# Mutating a nanobody against a Eubacteriales transcriptional repressor

The target was a transcriptional repressor from Eubacteriales, possibly a single domain of it. The site was a mostly helical surface with adjoining loops, mixing charged, polar and hydrophobic side chains.

Target sequence: MEKKQNFSRKREAILETLKATKTHPTAEWVYEQLKPSFPDLSLGTVYRNLGRFKKNGTIITVAVVNGQERYDADVSPHSHFVCTHCGAVLDINMEFLGPEDSAKVSRMLGAKVESHQIVFRGLCAACAAECKTNQGA

Starting nanobody sequence: QVQLVESGGALVQPGGSLRLSCAASGFTSSILLARWYRQAPGKEREWVAGMIVSLDIISYEDSVKGRFTISRDDARNTVYLQMNSLKPEDTAVYYCNVLSSYQYWGQGTQVTVSS

The nanobody's binding loops (CDR1, CDR2 and CDR3) and its framework residue Trp47 met two stretches of the target, Arg9 to Thr23 and Trp29 to Phe38. Nothing was measured experimentally; all structures and binding effects were computed predictions.

## 1. Leu55Trp

Binder Leu55, in CDR2, rested against target Glu12 and Ala13. Mutating it to tryptophan was predicted to impair binding, and the starting design remained the running best. The mutant could not be placed reliably on the target; the indole may have been too bulky for this helix face.

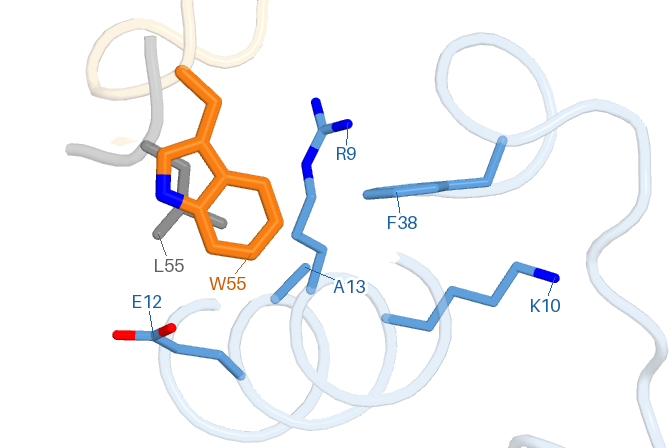
Leu55Trp near target Arg9, Glu12 and Ala13, with the old side chain gray, the new one orange and target residues blue. In every panel, a dashed line is a polar contact in that particular model; only those that persist from model to model count as bonds in the text.

## 2. Ser100Ala and Ser101Gly

In CDR3, Ser100 grazed target Ala20 and Thr21, while binder Ser101 made backbone hydrogen bonds to target Thr21 and Lys22 and packed against the latter. The double mutant ranked better and became the running best.

Ala100 only brushed target Ala20. Gly101 kept the hydrogen bonds and added a backbone-to-backbone one with that alanine. Elsewhere, binder Leu99 gained packing against target Ala20, and binder Ser59 replaced Ile52 against target Ser37. Glycine's flexibility may have let the backbones pair more closely, though neither mutation was tested alone.

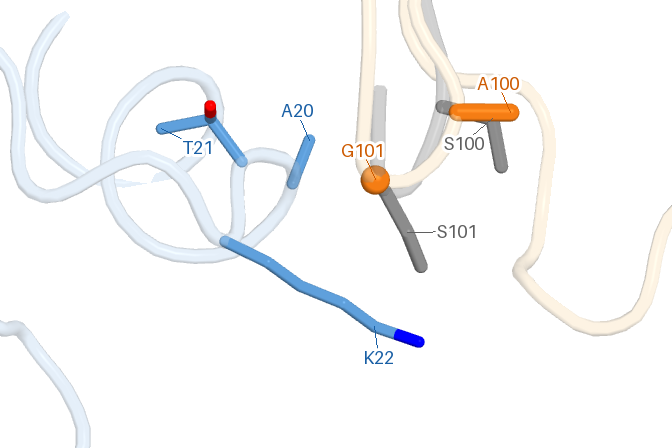
Ser100Ala and Ser101Gly beside target Ala20, Thr21 and Lys22.

## 3. Leu32Asp and Leu55Gly

CDR1 Leu32 lay against target Glu16, Thr17 and Ala20, and CDR2 Leu55 against target Glu12, Ala13 and Glu16. With aspartate and glycine in their places, predicted affinity fell sharply. No dependable complex emerged. Repulsion from target Glu16, lost leucine packing, or both could have been responsible.

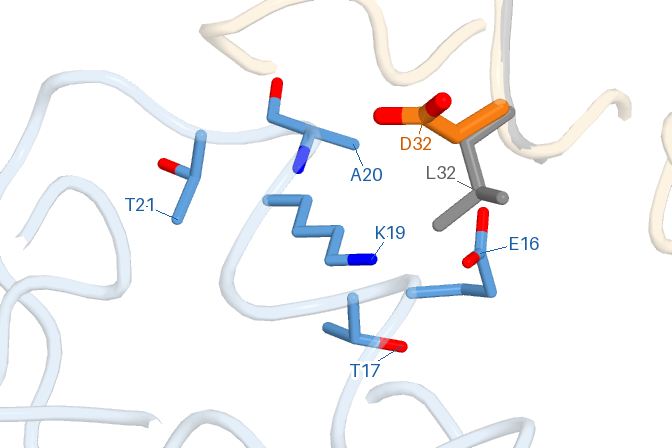
Leu32Asp, laid onto the earlier design's pose, near target Glu16, Thr17 and Ala20.

## 4. Ile52Glu

Ile52 of CDR2 contacted the ring of target Phe38. Glutamate here was predicted to be very harmful. The binding geometry became uncertain, plausibly because a carboxylate is costly to strip of water and place in a hydrophobic patch.

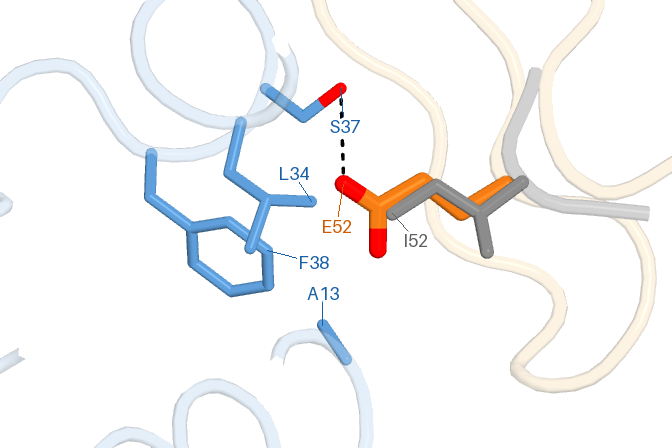
Ile52Glu with target Ala13, Leu34, Ser37 and Phe38.

## 5. Ile52Gln and Leu99Lys

Glutamine replaced binder Ile52, which touched target Phe38, and lysine replaced CDR3 Leu99, which sat against target Ala20 and Trp29. The mutant ranked far worse than the running best and had no trustworthy placement. Both mutations put polar groups at hydrophobic contacts, a likely cost that could not be apportioned between them.

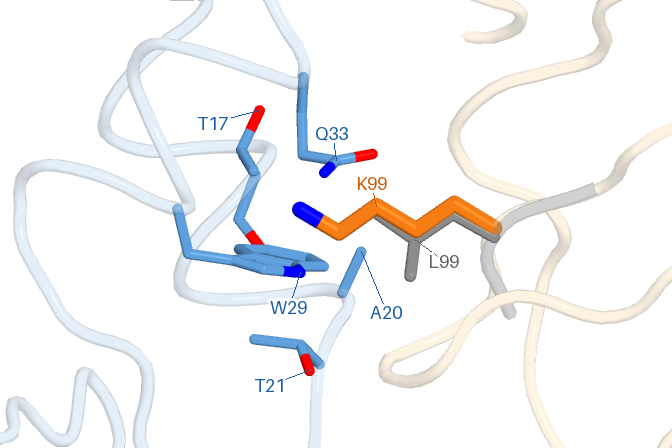
Leu99Lys, superimposed on the earlier design's pose, near target Ala20 and Trp29.

## 6. Arg35Phe

CDR1 Arg35 formed a hydrogen bond with target Gln33. The phenylalanine mutant was predicted to bind much more weakly. Its contacts could not be established, but a phenyl ring cannot replace arginine as a hydrogen-bond donor, which probably contributed.

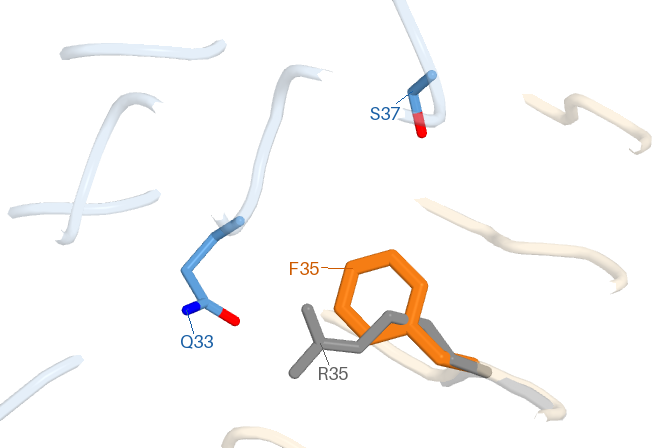
Arg35Phe next to target Gln33 and Ser37.

## 7. Ser59Gly

CDR2 Ser59 both hydrogen-bonded to and packed against target Ser37. Changing it to glycine was predicted to impair binding severely, and left no well-defined complex. Losing the hydroxyl, perhaps along with some backbone rigidity, was a plausible cause.

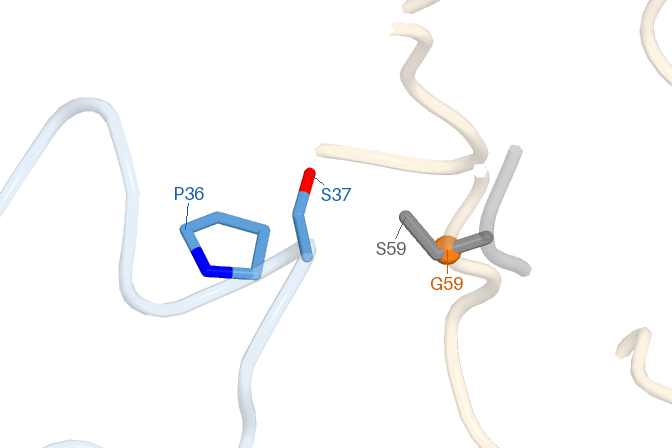
Ser59Gly opposite target Pro36 and Ser37.

## 8. Leu55Phe

Binder Leu55, lying along target Glu12, Ala13 and Glu16, was changed to phenylalanine. Predicted affinity fell.

The ring reached the same target residues, and binder Ile52 regained contact with target Ser37. However, binder Ser59 and Leu99 lost their packing against target Ser37 and Ala20, respectively, and binder Gly101 lost its hydrogen bond to target Thr21. The larger side chain seemed to fit locally at the price of shifting the rest of the interface.

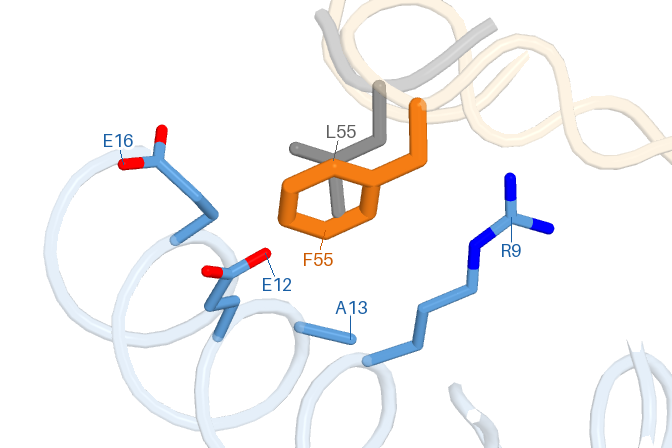
Leu55Phe alongside target Arg9, Glu12, Ala13 and Glu16.

## 9. Leu99Phe

Binder Leu99 nestled against target Ala20 and Trp29. With phenylalanine there, the design ranked far worse, and its position on the target was unresolved. Since both side chains are hydrophobic, size or shape probably mattered, even beside an aromatic partner.

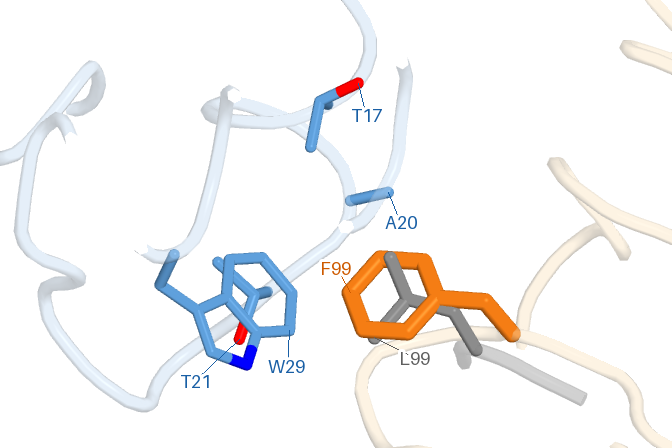
Leu99Phe among target Thr17, Ala20, Thr21 and Trp29.

## 10. Leu55His and Gly101Ser

Binder Leu55 covered target Glu12, Ala13 and Glu16, while the backbone of binder Gly101 hydrogen-bonded to target Ala20, Thr21 and Lys22. Introducing histidine and restoring serine was predicted to be strongly harmful. No reliable arrangement was found. A polar ring at 55 may have packed poorly, or serine may have hindered the backbone pairing.

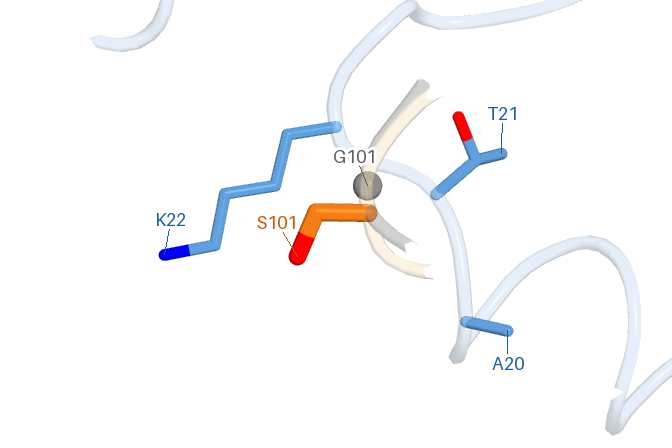
Gly101Ser by target Ala20, Thr21 and Lys22.

## 11. Leu55Arg

Arginine replaced binder Leu55 at its contact with target Glu12, Ala13 and Glu16. Predicted affinity dropped steeply. There was no credible complex in which to look for salt bridges. Despite the acidic neighbours, this spot apparently favored compact packing, perhaps against the glutamates' methylene groups.

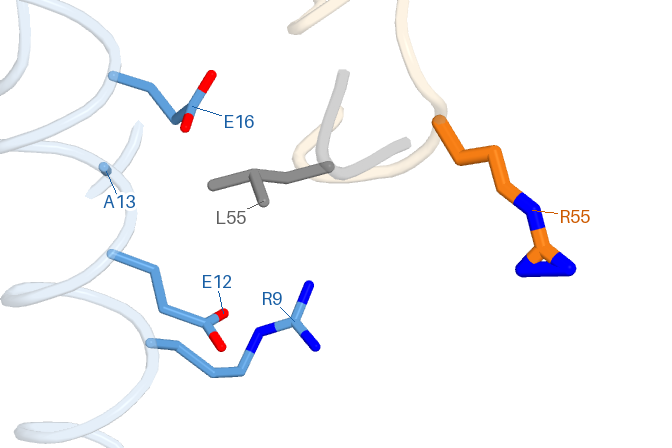
Leu55Arg, overlaid on the earlier design's pose, near target Arg9, Glu12 and Glu16.

## 12. Gly101Thr and Tyr102Trp

In CDR3, Gly101 made backbone hydrogen bonds along target Ala20 to Lys22, and its neighbour Tyr102 leaned on target Lys22 and Thr23. The threonine and tryptophan mutant was predicted to bind more weakly. Its placement was doubtful, but either larger side chain could have crowded the target loop.

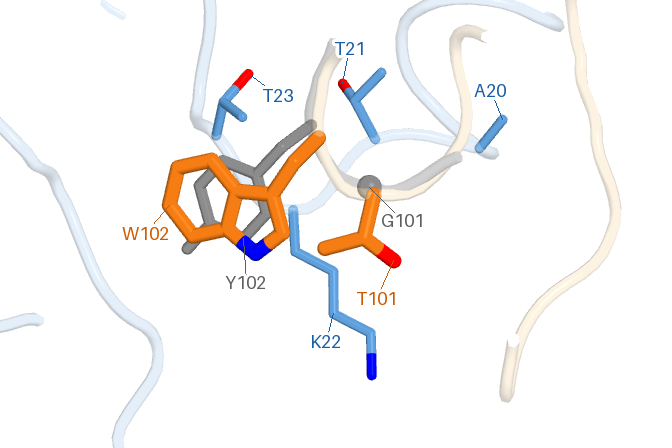
Gly101Thr and Tyr102Trp with target Ala20, Thr21, Lys22 and Thr23.

## 13. Ser29Arg

CDR1 Ser29 hydrogen-bonded to target Lys22. Arginine was predicted to be harmless but no real improvement, so it was not carried forward. It packed against that lysine while bringing like charges close together. The added packing may have offset the repulsion and the lost hydrogen bond, or the position may have mattered little.

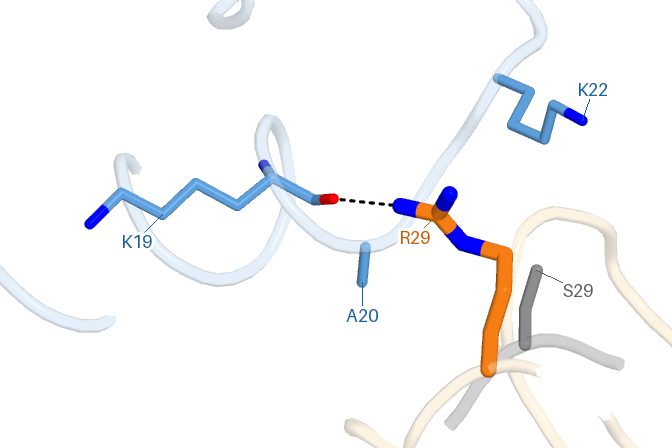
Ser29Arg near target Lys19, Ala20 and Lys22.

## 14. Gln103Glu

CDR3 Gln103 made only glancing contact with target Gln33. Mutation to glutamate was predicted to be helpful, and it joined Ala100 and Gly101 in the running best. The new side chain was just as marginally engaged, while binder Leu32 shifted its packing from target Glu16 to Lys19. These contacts did not explain the gain.

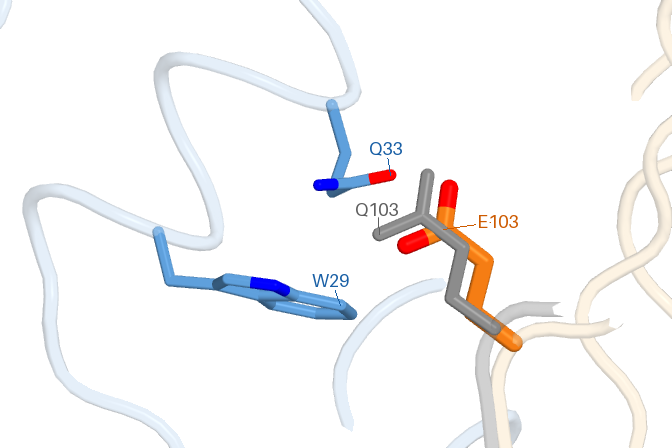
Gln103Glu with target Trp29 and Gln33.

## 15. Leu32Gly

Binder Leu32 now rested on target Lys19 and Ala20. When it was cut back to glycine, predicted affinity rose, and the mutant became the running best.

Gly32 hardly reached target Ala20, but binder Ile52 gained packing against target Glu16. Removing bulk from CDR1 may have let CDR2 settle closer to the helix. Mutant 3 had also lost this leucine, but it had added a charge there and removed binder Leu55 too.

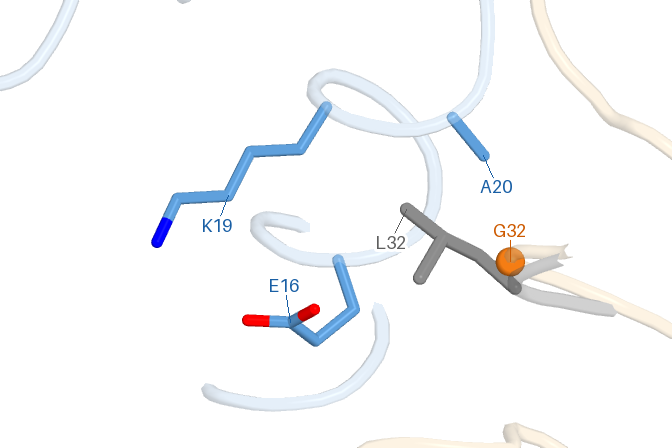
Leu32Gly facing target Glu16, Lys19 and Ala20.

## 16. Arg35Gln

Binder Arg35 still hydrogen-bonded to target Gln33. The glutamine mutant ranked far below the running best. Gln35 only skimmed that residue, and binder Ser59 lost its hydrogen bond to target Ser37. Together with Arg35Phe, this suggested a need for arginine's long reach as a donor, and perhaps its charge.

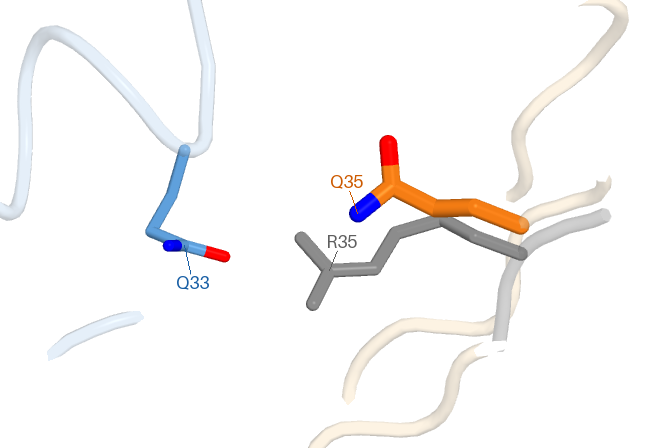
Arg35Gln and target Gln33.

## 17. Ile52Ala

In the running best, Ile52 pressed against target Ala13 and Glu16. Shortening it to alanine was predicted to weaken binding greatly. Ala52 kept no consistent contact with the target, suggesting that a nonpolar side chain here also had to be large enough to reach the helix.

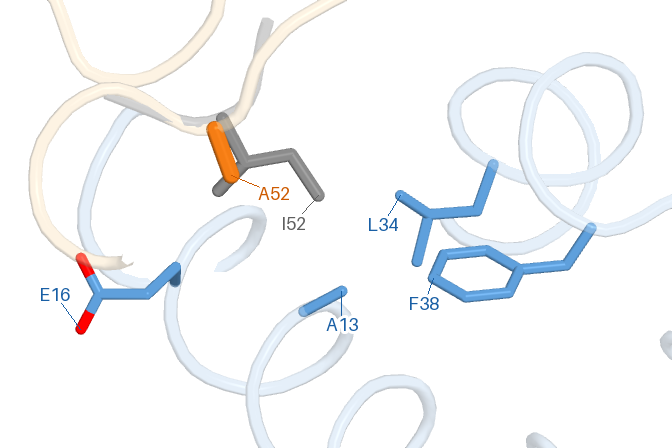
Ile52Ala amid target Ala13, Glu16, Leu34 and Phe38.

## 18. Ile52Pro and Leu99Tyr

Binder Ile52 met target Ala13 and Glu16, and binder Leu99 met target Ala20 and Trp29. Proline and tyrosine together were predicted to be highly harmful. The mutant yielded no convincing complex. Proline may have distorted CDR2, and tyrosine may have fitted poorly, as phenylalanine seemed to at 99; their effects were not separated.

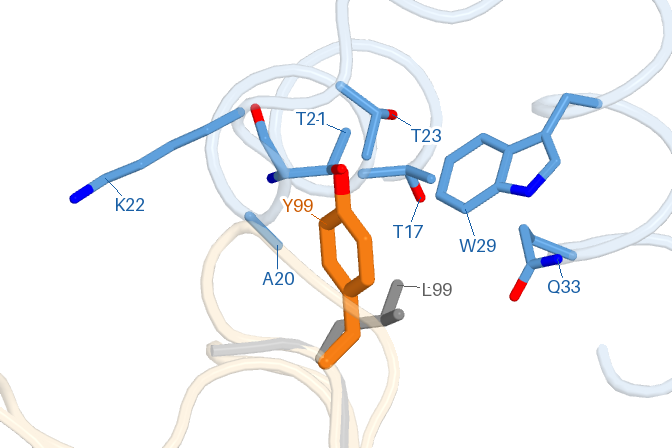
Leu99Tyr, laid onto the earlier design's pose, near target Ala20, Thr21 and Trp29.

## The overall best design

Mutant 15 was the overall best, carrying Leu32Gly, Ser100Ala, Ser101Gly and Gln103Glu. It ranked far better than the starting nanobody, and its interface was predicted with confidence.

Final sequence: QVQLVESGGALVQPGGSLRLSCAASGFTSSIGLARWYRQAPGKEREWVAGMIVSLDIISYEDSVKGRFTISRDDARNTVYLQMNSLKPEDTAVYYCNVLAGYEYWGQGTQVTVSS

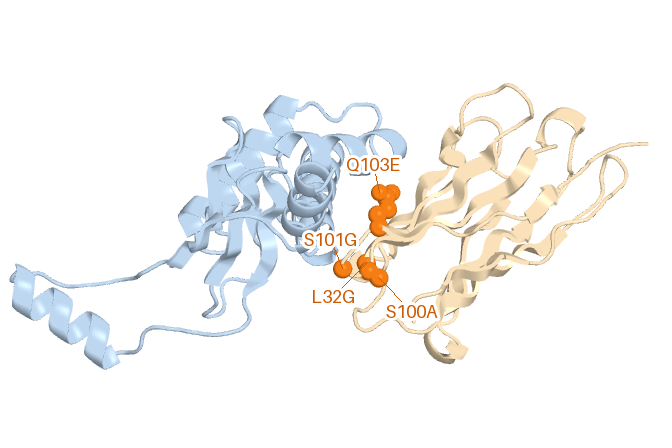
The final complex, with the target pale blue, the binder pale orange and side chains that differ from the start as orange spheres.

## What this target wants from a binder

The predictions favored medium-sized aliphatic side chains at the binder's main packing positions: Ile52 against target Ala13 and Glu16, Leu55 against target Glu12 and Glu16, and Leu99 against target Ala20 and Trp29. They also favored specific polar partners, with binder Arg35 reaching target Gln33 and binder Ser59 bonding to target Ser37.

Small residues were preferred elsewhere on the binder: glycine at 32, and the Ala100 and Gly101 pair, with the glycine's backbone bonding along target Ala20 to Lys22. Glutamate was favored at binder position 103 for unclear reasons, and position 29 tolerated arginine.

The modelled interface also included binder Trp47 on target Pro36 and Ser37, binder Ser54 bonding to target Glu16, binder Ile57 on target Arg9, and binder Tyr102 on target Lys22 and Thr23. None of these was mutated alone, so their importance remained unknown.

In the binder, the predictions argued against aromatic rings at 55 or 99, arginine at 55, glutamate or alanine at 52, and giving up the hydrogen bonds from 35 and 59. Larger residues at 101 also ranked worse, although they were tried only alongside other mutations.